# An antibody Fv against a BolA family regulator

The binder covers a surface formed by a helix of the target, a strand beside it and the adjoining loops. The helix offers leucine, isoleucine and histidine side chains, while the strand offers backbone groups for hydrogen bonding. The target is a BolA family transcriptional regulator from a Planctomycetota bacterium, possibly a single domain of it.

Target sequence: MENQDIAKIITDAISGASCEVTDLTGTADHWGVKVVWSGFAELPLIQQHKKVMEAVRPYMTDGTNEIHAVQISTFSEND

Starting Fv: VH: QVQLQQSGPGLVKPSQTLSLTCTVAGGSVGEVNAEESWIRQPAGKGLEWIGRIRRGGRTFYNPSLKSRVTISVDTSKNQFSLRLSSVTAEDTAVYYCAREYLEDFGEIQLKQVWGKGTTVTVSS VL: AIRMTQSPSSLSASVGDRVTITCQASQDIDDSLNWYQQKPGKAPKLLIYVASRPQTGVPSRFSGSGFGTDFTFTISSLQPEDIATYYCQQTYSNPYTFGQGTKLEIK

Predicted structure:
Amino acid sequence: MENQDIAKIITDAISGASCEVTDLTGTADHWGVKVVWSGFAELPLIQQHKKVMEAVRPYMTDGTNEIHAVQISTFSEND
Amino acid sequence: QVQLQQSGPGLVKPSQTLSLTCTVAGGSVGEVNAEESWIRQPAGKGLEWIGRIRRGGRTFYNPSLKSRVTISVDTSKNQFSLRLSSVTAEDTAVYYCAREYLEDFGEIQLKQVWGKGTTVTVSS
Amino acid sequence: AIRMTQSPSSLSASVGDRVTITCQASQDIDDSLNWYQQKPGKAPKLLIYVASRPQTGVPSRFSGSGFGTDFTFTISSLQPEDIATYYCQQTYSNPYTFGQGTKLEIK
Repeated sequence: MENQDIAKIITDAISGASCEVTDLTGTADHWGVKVVWSGFAELPLIQQHKKVMEAVRPYMTDGTNEIHAVQISTFSEND
Repeated sequence: QVQLQQSGPGLVKPSQTLSLTCTVAGGSVGEVNAEESWIRQPAGKGLEWIGRIRRGGRTFYNPSLKSRVTISVDTSKNQFSLRLSSVTAEDTAVYYCAREYLEDFGEIQLKQVWGKGTTVTVSS
Repeated sequence: AIRMTQSPSSLSASVGDRVTITCQASQDIDDSLNWYQQKPGKAPKLLIYVASRPQTGVPSRFSGSGFGTDFTFTISSLQPEDIATYYCQQTYSNPYTFGQGTKLEIK
């Protein structure tokens, strides 16, 4: 998988979101994802992170195992 | 790991402003994956959520207190604070600060820490 | 505000018993439900978040389940140190609200 594949998975699941993706290890299986979506404003942090994790879950250990780990950061607006 | 130190006076006169401070150790106030909050508990009674503050200074308050409450951060001292104006005897309670944060090491893990509480009495 | 109703308000049980506490929300809150343990003179301690996930370090005898309006907290085998008051809390919408608590005593 490549950076834009990860970003598309997330932005398809969370309409209106933007996503910045980093390959943390250079092995294309440990990803940093920064997700900006105005809908996060009213959600507690755990629900924000769950929404992102659910989008990538099919590709993690219990799915295709293409993604081994994600580090999630969520924002309701650009800083 | 993360610990919270509460400070502030235990006695406040009616009509005055209650001011409490919570210092964060082992983490930074305003981190993207953390939020800070205040909760109170009258003696022998249940818990009442007062409000929370997240990065960028955005606050959410209990509507029952909104006109009287301010929660703020001081990043230089790594502190967050509660101010409750125009207090009455009904504001007598134990006040807790709390911090919630996330660690995403393969799975999402939520961690929550609480201060030990400050007993505040509103009395003439 | 969303009202949270716990049942029972107090409970007495023996060491080794299975203990069940319920919490009902006045509206659908999905899984946005926490469970806390509070011992006398201490701050509450988060045990379970998002209805069913234990916080790291919480003993495996503590569990939670539910979705929507009806939630259950279980202690599979009661221990002497589990004497406390237990609270549910919804985090679905502001203001966050707690149940009135369940006082658990050992016979």

All structures here are computer models, and all binding effects are predicted from them rather than measured. Numbering is sequential along each chain. Each mutant is built on the running best, initially the starting Fv.

## The heavy-chain loops and nearby light-chain framework

Benchmarked against the running best, heavy-chain Arg54Lys with Leu102Ile ranks equally for predicted binding. In CDR-H2, arginine hydrogen-bonds to the backbone of target Ala41 and Leu43, which lysine only grazes. Heavy-chain Arg58 gains a possibly compensating salt bridge to target Glu42. In CDR-H3, Ile102 keeps leucine's contacts.

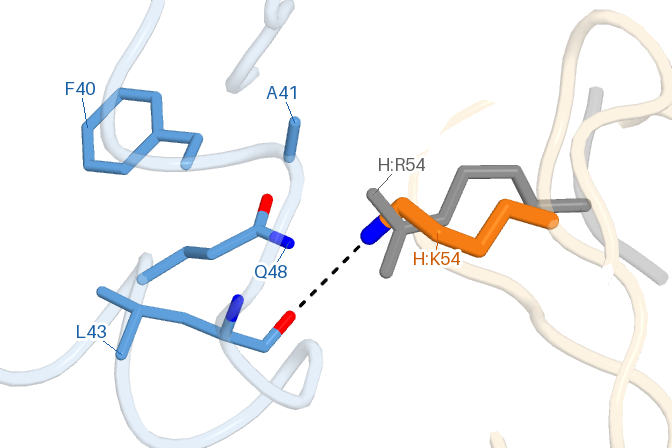
Heavy-chain Arg54Lys, old side chain gray and new orange, with target Phe40, Ala41, Leu43 and Gln48 in blue. Throughout, dashed lines are the polar contacts of just the one model drawn; a bond that most other predictions lack is treated as absent in the text.

With heavy-chain Gly106Ile and light-chain Tyr49Trp, binding is expected to stay level. Like glycine, Ile106 only skims target Met53, Met60 and Ala69, while the framework tryptophan loosens tyrosine's contact with target Ile46.

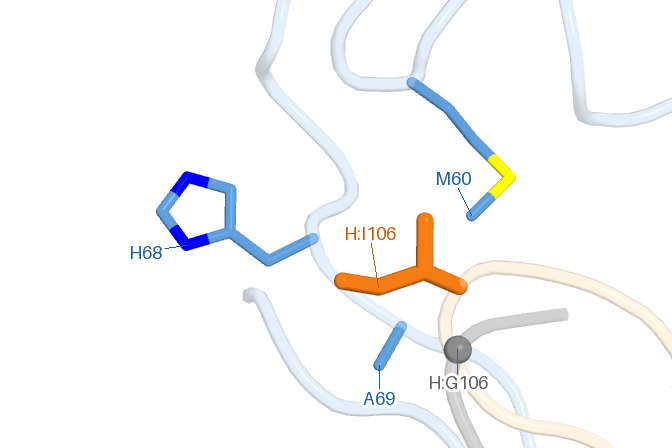
Heavy-chain Gly106Ile near target Met60, His68 and Ala69.

Predicted affinity following heavy-chain Leu102Thr and Glu107Asp is maintained. Threonine gives up packing against target Leu45, but its polar side chain suits target His49, with which it gains a hydrogen bond. The shorter Asp107 preserves the salt bridge to target Arg57.

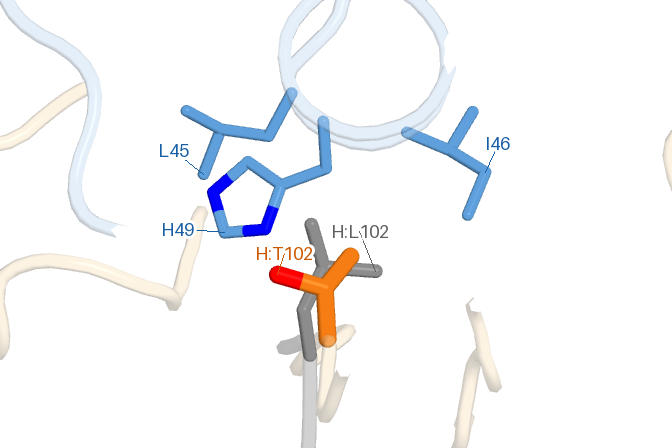
Heavy-chain Leu102Thr with target Leu45, Ile46 and His49.

The mutant with heavy-chain Asp104Ser and light-chain Arg53Thr is modelled to engage the target as strongly as the running best. Serine retains aspartate's hydrogen bond to target His49. Thr53 removes a positive charge near target Arg57, without evident net benefit.

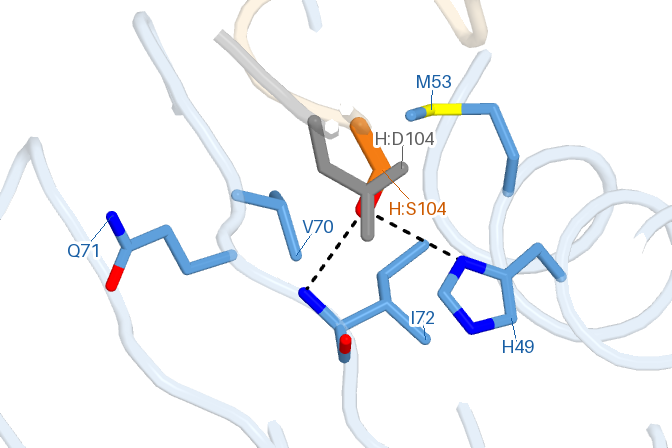
Heavy-chain Asp104Ser with target His49, Met53, Val70, Gln71 and Ile72.

## CDR-H3 along the target strand

Against the running best, heavy-chain Gly106Lys ranks higher for predicted binding and is carried forward. Lysine only brushes target Met53, Met60, His68 and Ala69, so its own contacts do not explain the gain. Neighboring heavy-chain Phe105 now rests against target His30 and Ala69.

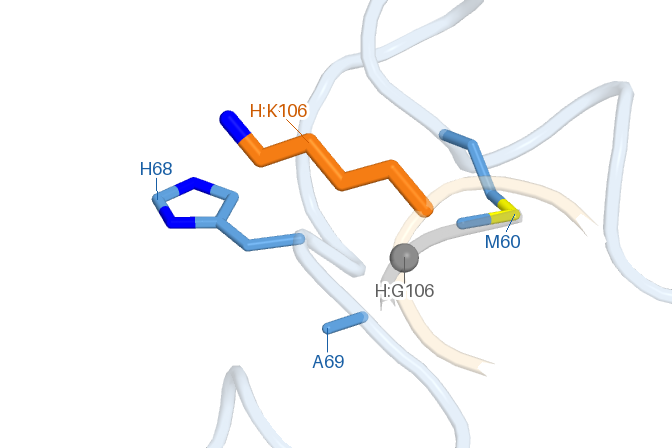
Heavy-chain Gly106Lys near target Met60, His68 and Ala69.

With heavy-chain Asp104Ser alone, binding is expected to match the running best. Serine loses a hydrogen bond to the backbone of target Ile72, but still touches that residue and bonds to target His49. A small polar group appears sufficient, even without a charge.

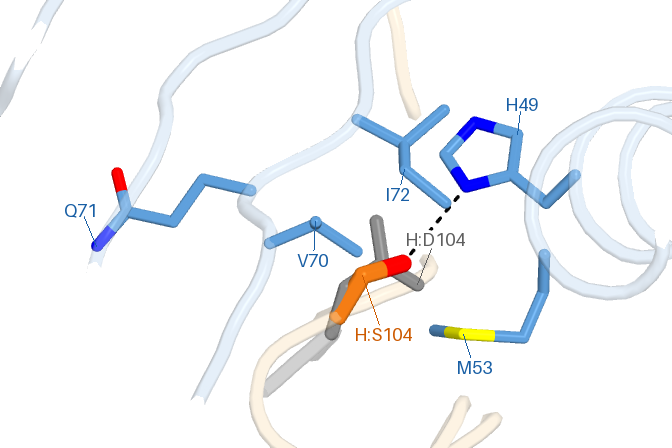
Heavy-chain Asp104Ser beside target His49, Met53, Val70, Gln71 and Ile72.

Computed affinity holds steady after heavy-chain Leu102Ile and light-chain Tyr92Pro. Isoleucine covers the same target residues as leucine: Leu45, Ile46 and His49. In CDR-L3, tyrosine and proline alike only graze target Pro44.

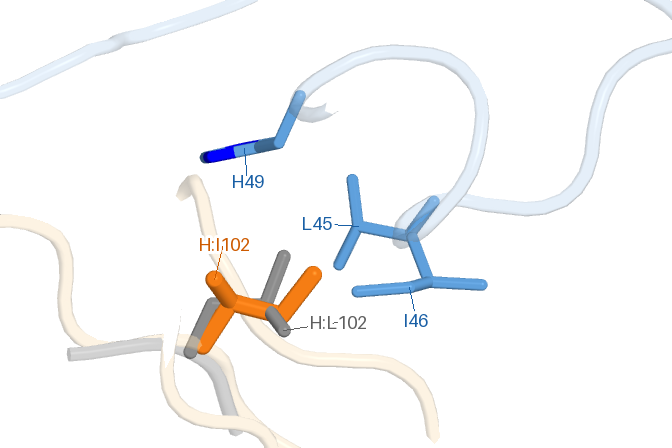
Heavy-chain Leu102Ile with target Leu45, Ile46 and His49.

The heavy-chain Thr59Ala and Phe105Gly mutant is predicted to bind as strongly as the running best. Position 59 has no stable target contact either way. Glycine loses the ring's packing against target His30 and Ala69 but keeps the backbone hydrogen bond to target Val70, which needs no side chain.

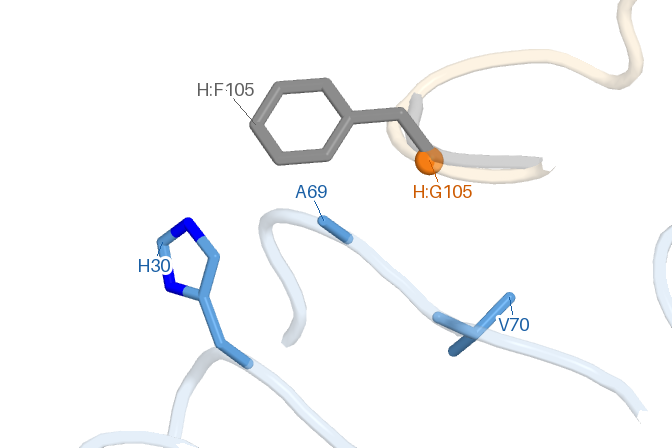
Heavy-chain Phe105Gly with target His30, Ala69 and Val70.

## Where the target helix meets the strand

Compared with the running best, heavy-chain Val32Ser with Asp104Trp ranks far lower for predicted binding. In CDR-H1, serine loses valine's packing against target Ser73 and Phe75. Trp104 makes no stable contact, and both it and heavy-chain Asn33 lack the former bonds to target His49 and Ile72. The indole may be too bulky here, though neither change is isolated.

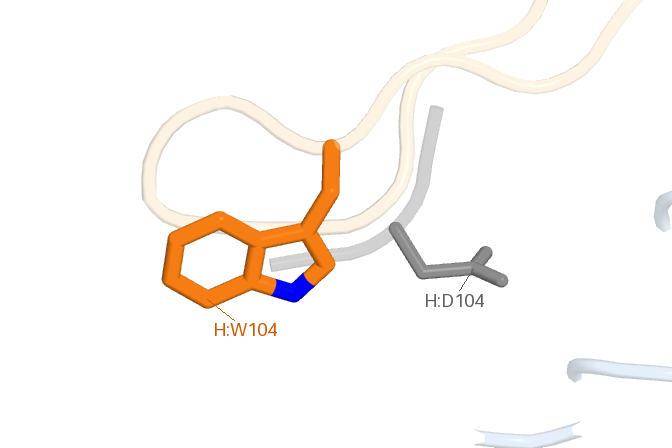
Heavy-chain Asp104Trp, with the old binder laid onto the new pose and no target residue close enough to draw.

With heavy-chain Leu102Val, binding is expected to stay level. The smaller valine still reaches target Leu45, Ile46 and His49, suggesting that this patch accepts several aliphatic shapes.

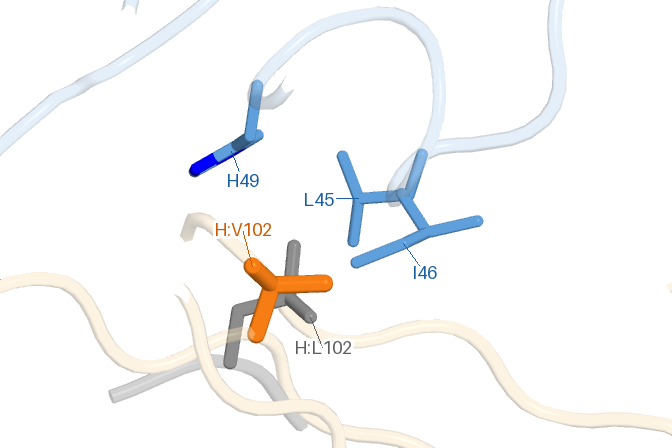
Heavy-chain Leu102Val with target Leu45, Ile46 and His49.

Predicted affinity is maintained following heavy-chain Asn33Phe and light-chain Arg53Trp. Phenylalanine forfeits asparagine's hydrogen bonds to target His49 and Ile72. Trp53 replaces a charge near target Arg57 with a ring lying against target Lys50, which may offset the loss.

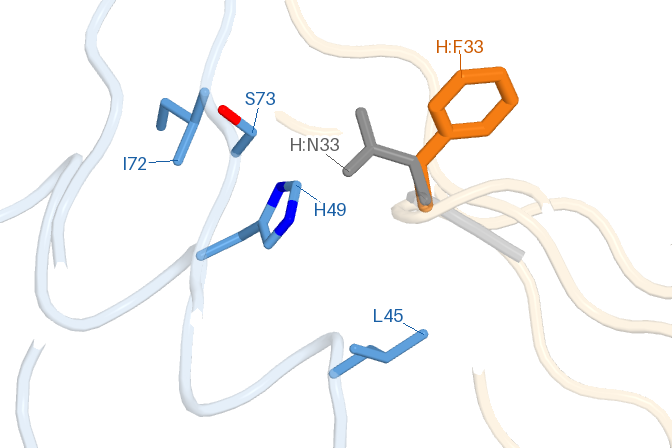
Heavy-chain Asn33Phe with target Leu45, His49, Ile72 and Ser73.

Heavy-chain Phe105Gly alone is modelled to engage the target as strongly as the running best. The backbone bond to target Val70 survives, and heavy-chain Asp104 adds a hydrogen bond with target Gln71. The ring seems dispensable, so its packing is unlikely to explain the benefit of Lys106.

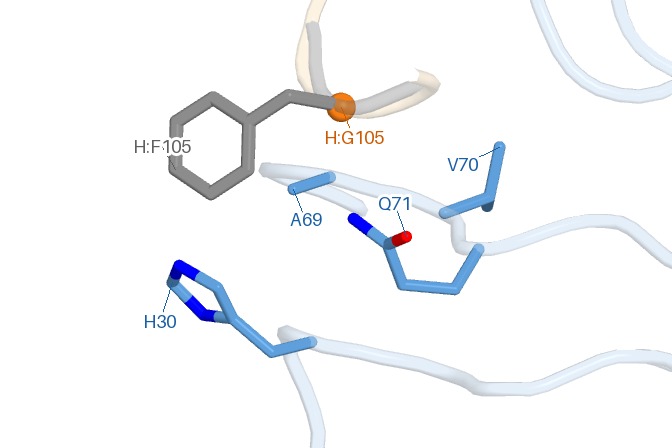
Heavy-chain Phe105Gly with target His30, Ala69, Val70 and Gln71.

Heavy-chain Asp104Leu with light-chain Asp31Tyr ranks far below the running best for predicted binding. The model cannot place this mutant reliably, so its contacts are unknown. Leucine cannot make Asp104's side-chain hydrogen bonds, and tyrosine cannot replace the salt bridge from Asp31, in CDR-L1, to target Lys50. Either loss could be responsible.

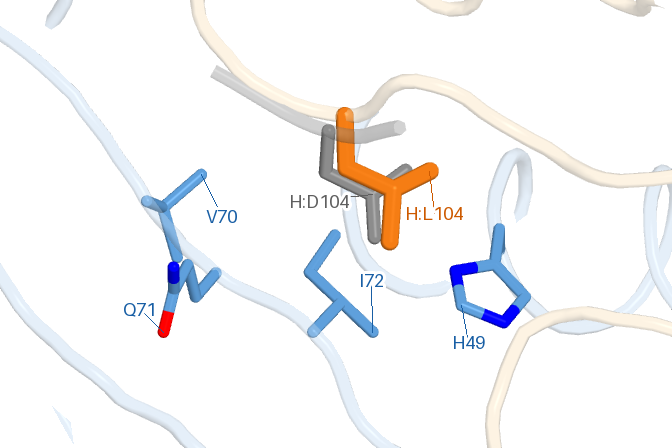
Heavy-chain Asp104Leu with target His49, Val70, Gln71 and Ile72.

With heavy-chain Phe60Val and Ile108Leu, binding is expected to remain level. Valine loses only a glancing contact with target Ala41. Leu108, similar to isoleucine in size and hydrophobicity, covers the same target helix residues: Ile46, His49, Lys50 and Met53.

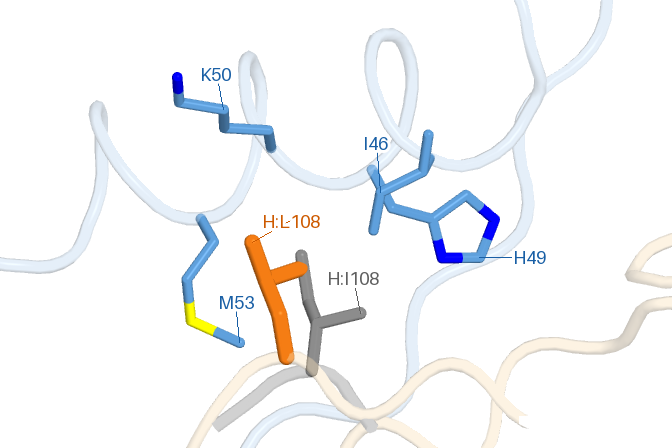
Heavy-chain Ile108Leu with target Ile46, His49, Lys50 and Met53.

## The CDR-H2 and CDR-L3 side of the interface

Predicted affinity following heavy-chain Arg55Tyr and Glu107Gln increases, and both changes join the running best. Arginine lies against target Phe75; tyrosine, with its ring and hydroxyl, also reaches target Leu45 and hydrogen-bonds to target Thr74. Gln107 gives up the salt bridge to target Arg57. The contacts point toward tyrosine, but no mutant separates the two.

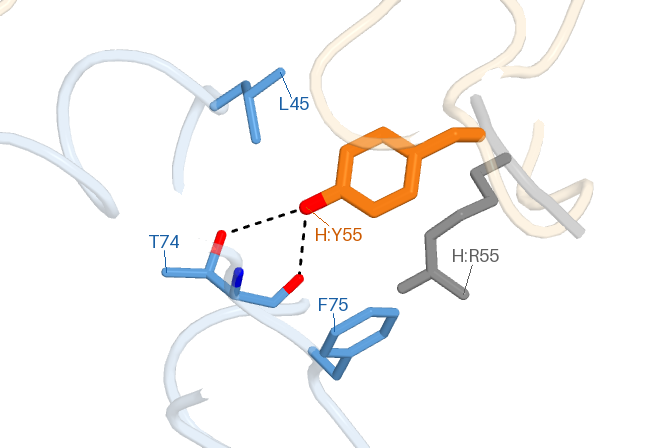
Heavy-chain Arg55Tyr with target Leu45, Thr74 and Phe75.

The heavy-chain Arg54Gln and Phe105Leu mutant is predicted to engage the target less strongly than the running best. Glutamine loses arginine's bond to the backbone of target Leu43. Leu105 keeps the bond to target Val70 but loses the ring's packing. Since glycine at 105 and lysine at 54 are tolerated, the lost charge at 54 is a plausible but unproven cause.

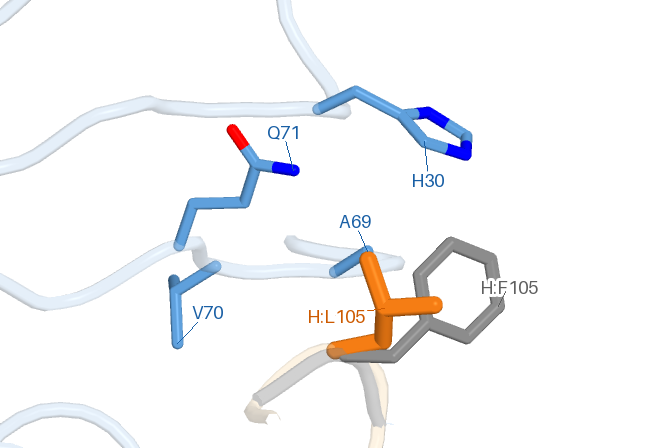
Heavy-chain Phe105Leu with target His30, Ala69, Val70 and Gln71.

Benchmarked against the running best, heavy-chain Phe60His with light-chain Thr91Asp ranks higher for predicted binding, and both are kept. Histidine's polar ring hydrogen-bonds to the backbone of target Ala41, which phenylalanine only grazes. Thr91 skims target Pro44, whereas Asp91 sits against target Ile46 and makes a backbone hydrogen bond with target Gln47. Nearby, heavy-chain Glu35 gains a bond to target Leu45, while heavy-chain Asn33 and Arg54 lose theirs to target His49 and Leu43. The gain belongs to the pair.

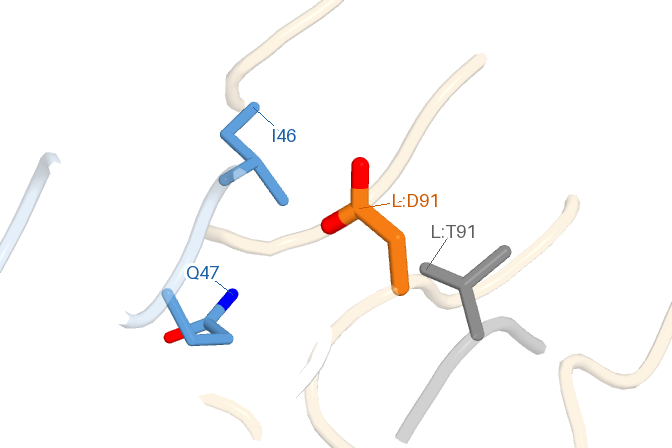
Light-chain Thr91Asp with target Ile46 and Gln47.

With heavy-chain Gln107Leu and light-chain Tyr92Asp, binding is expected to stay level. Both positions remain peripheral, 107 brushing target Met53 and 92 brushing target Pro44 and Gln47. Heavy-chain Lys106 gains a bond to the backbone of target His68, without apparent benefit.

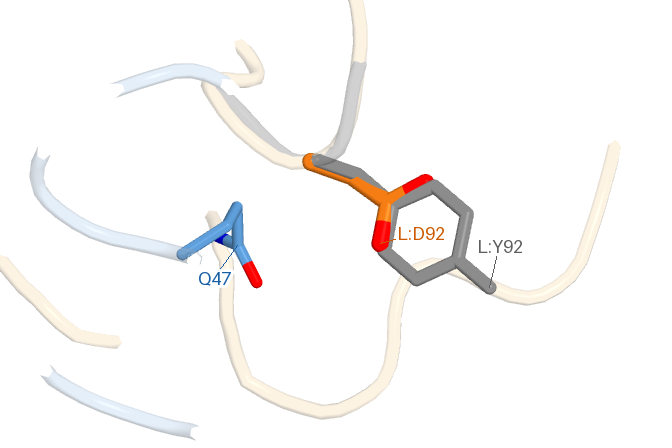
Light-chain Tyr92Asp near target Gln47.

## The complex as a whole

The best design carries heavy-chain Arg55Tyr, Phe60His, Gly106Lys and Glu107Gln, plus light-chain Thr91Asp. It ranks far above the start for predicted binding, and its interface is modelled with confidence.

Final Fv: VH: QVQLQQSGPGLVKPSQTLSLTCTVAGGSVGEVNAEESWIRQPAGKGLEWIGRIRYGGRTHYNPSLKSRVTISVDTSKNQFSLRLSSVTAEDTAVYYCAREYLEDFKQIQLKQVWGKGTTVTVSS VL: AIRMTQSPSSLSASVGDRVTITCQASQDIDDSLNWYQQKPGKAPKLLIYVASRPQTGVPSRFSGSGFGTDFTFTISSLQPEDIATYYCQQDYSNPYTFGQGTKLEIK

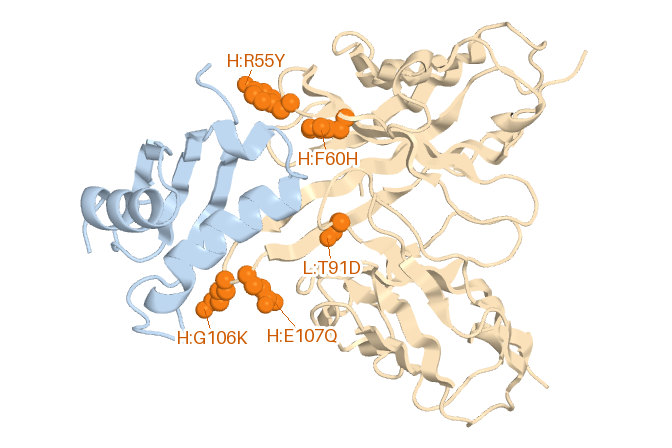
The final complex, target pale blue and binder pale orange, with side chains that differ from the start as orange spheres.

## What this target wants from a binder

The predictions favor covering the target helix with aliphatic side chains at heavy-chain 102 and 108, with latitude in shape; threonine also serves at 102. Heavy-chain 104 appears to need a small polar residue that bonds to target His49. Along the strand, heavy-chain 105 bonds through its backbone, and its ring is optional. Lysine is favored over glycine at heavy-chain 106, for unclear reasons.

Around the edges, two pairs are favored: heavy-chain Tyr55, against target Phe75, with Gln107; and heavy-chain His60 with light-chain Asp91, which bond to target Ala41 and Gln47. Light-chain 92 tolerates varied chemistry.

The predictions argue against large hydrophobic residues at heavy-chain 104, and for keeping heavy-chain Val32, a positive charge at heavy-chain 54, and light-chain Asp31 opposite target Lys50. Each of these cautions rests on mutants with paired changes.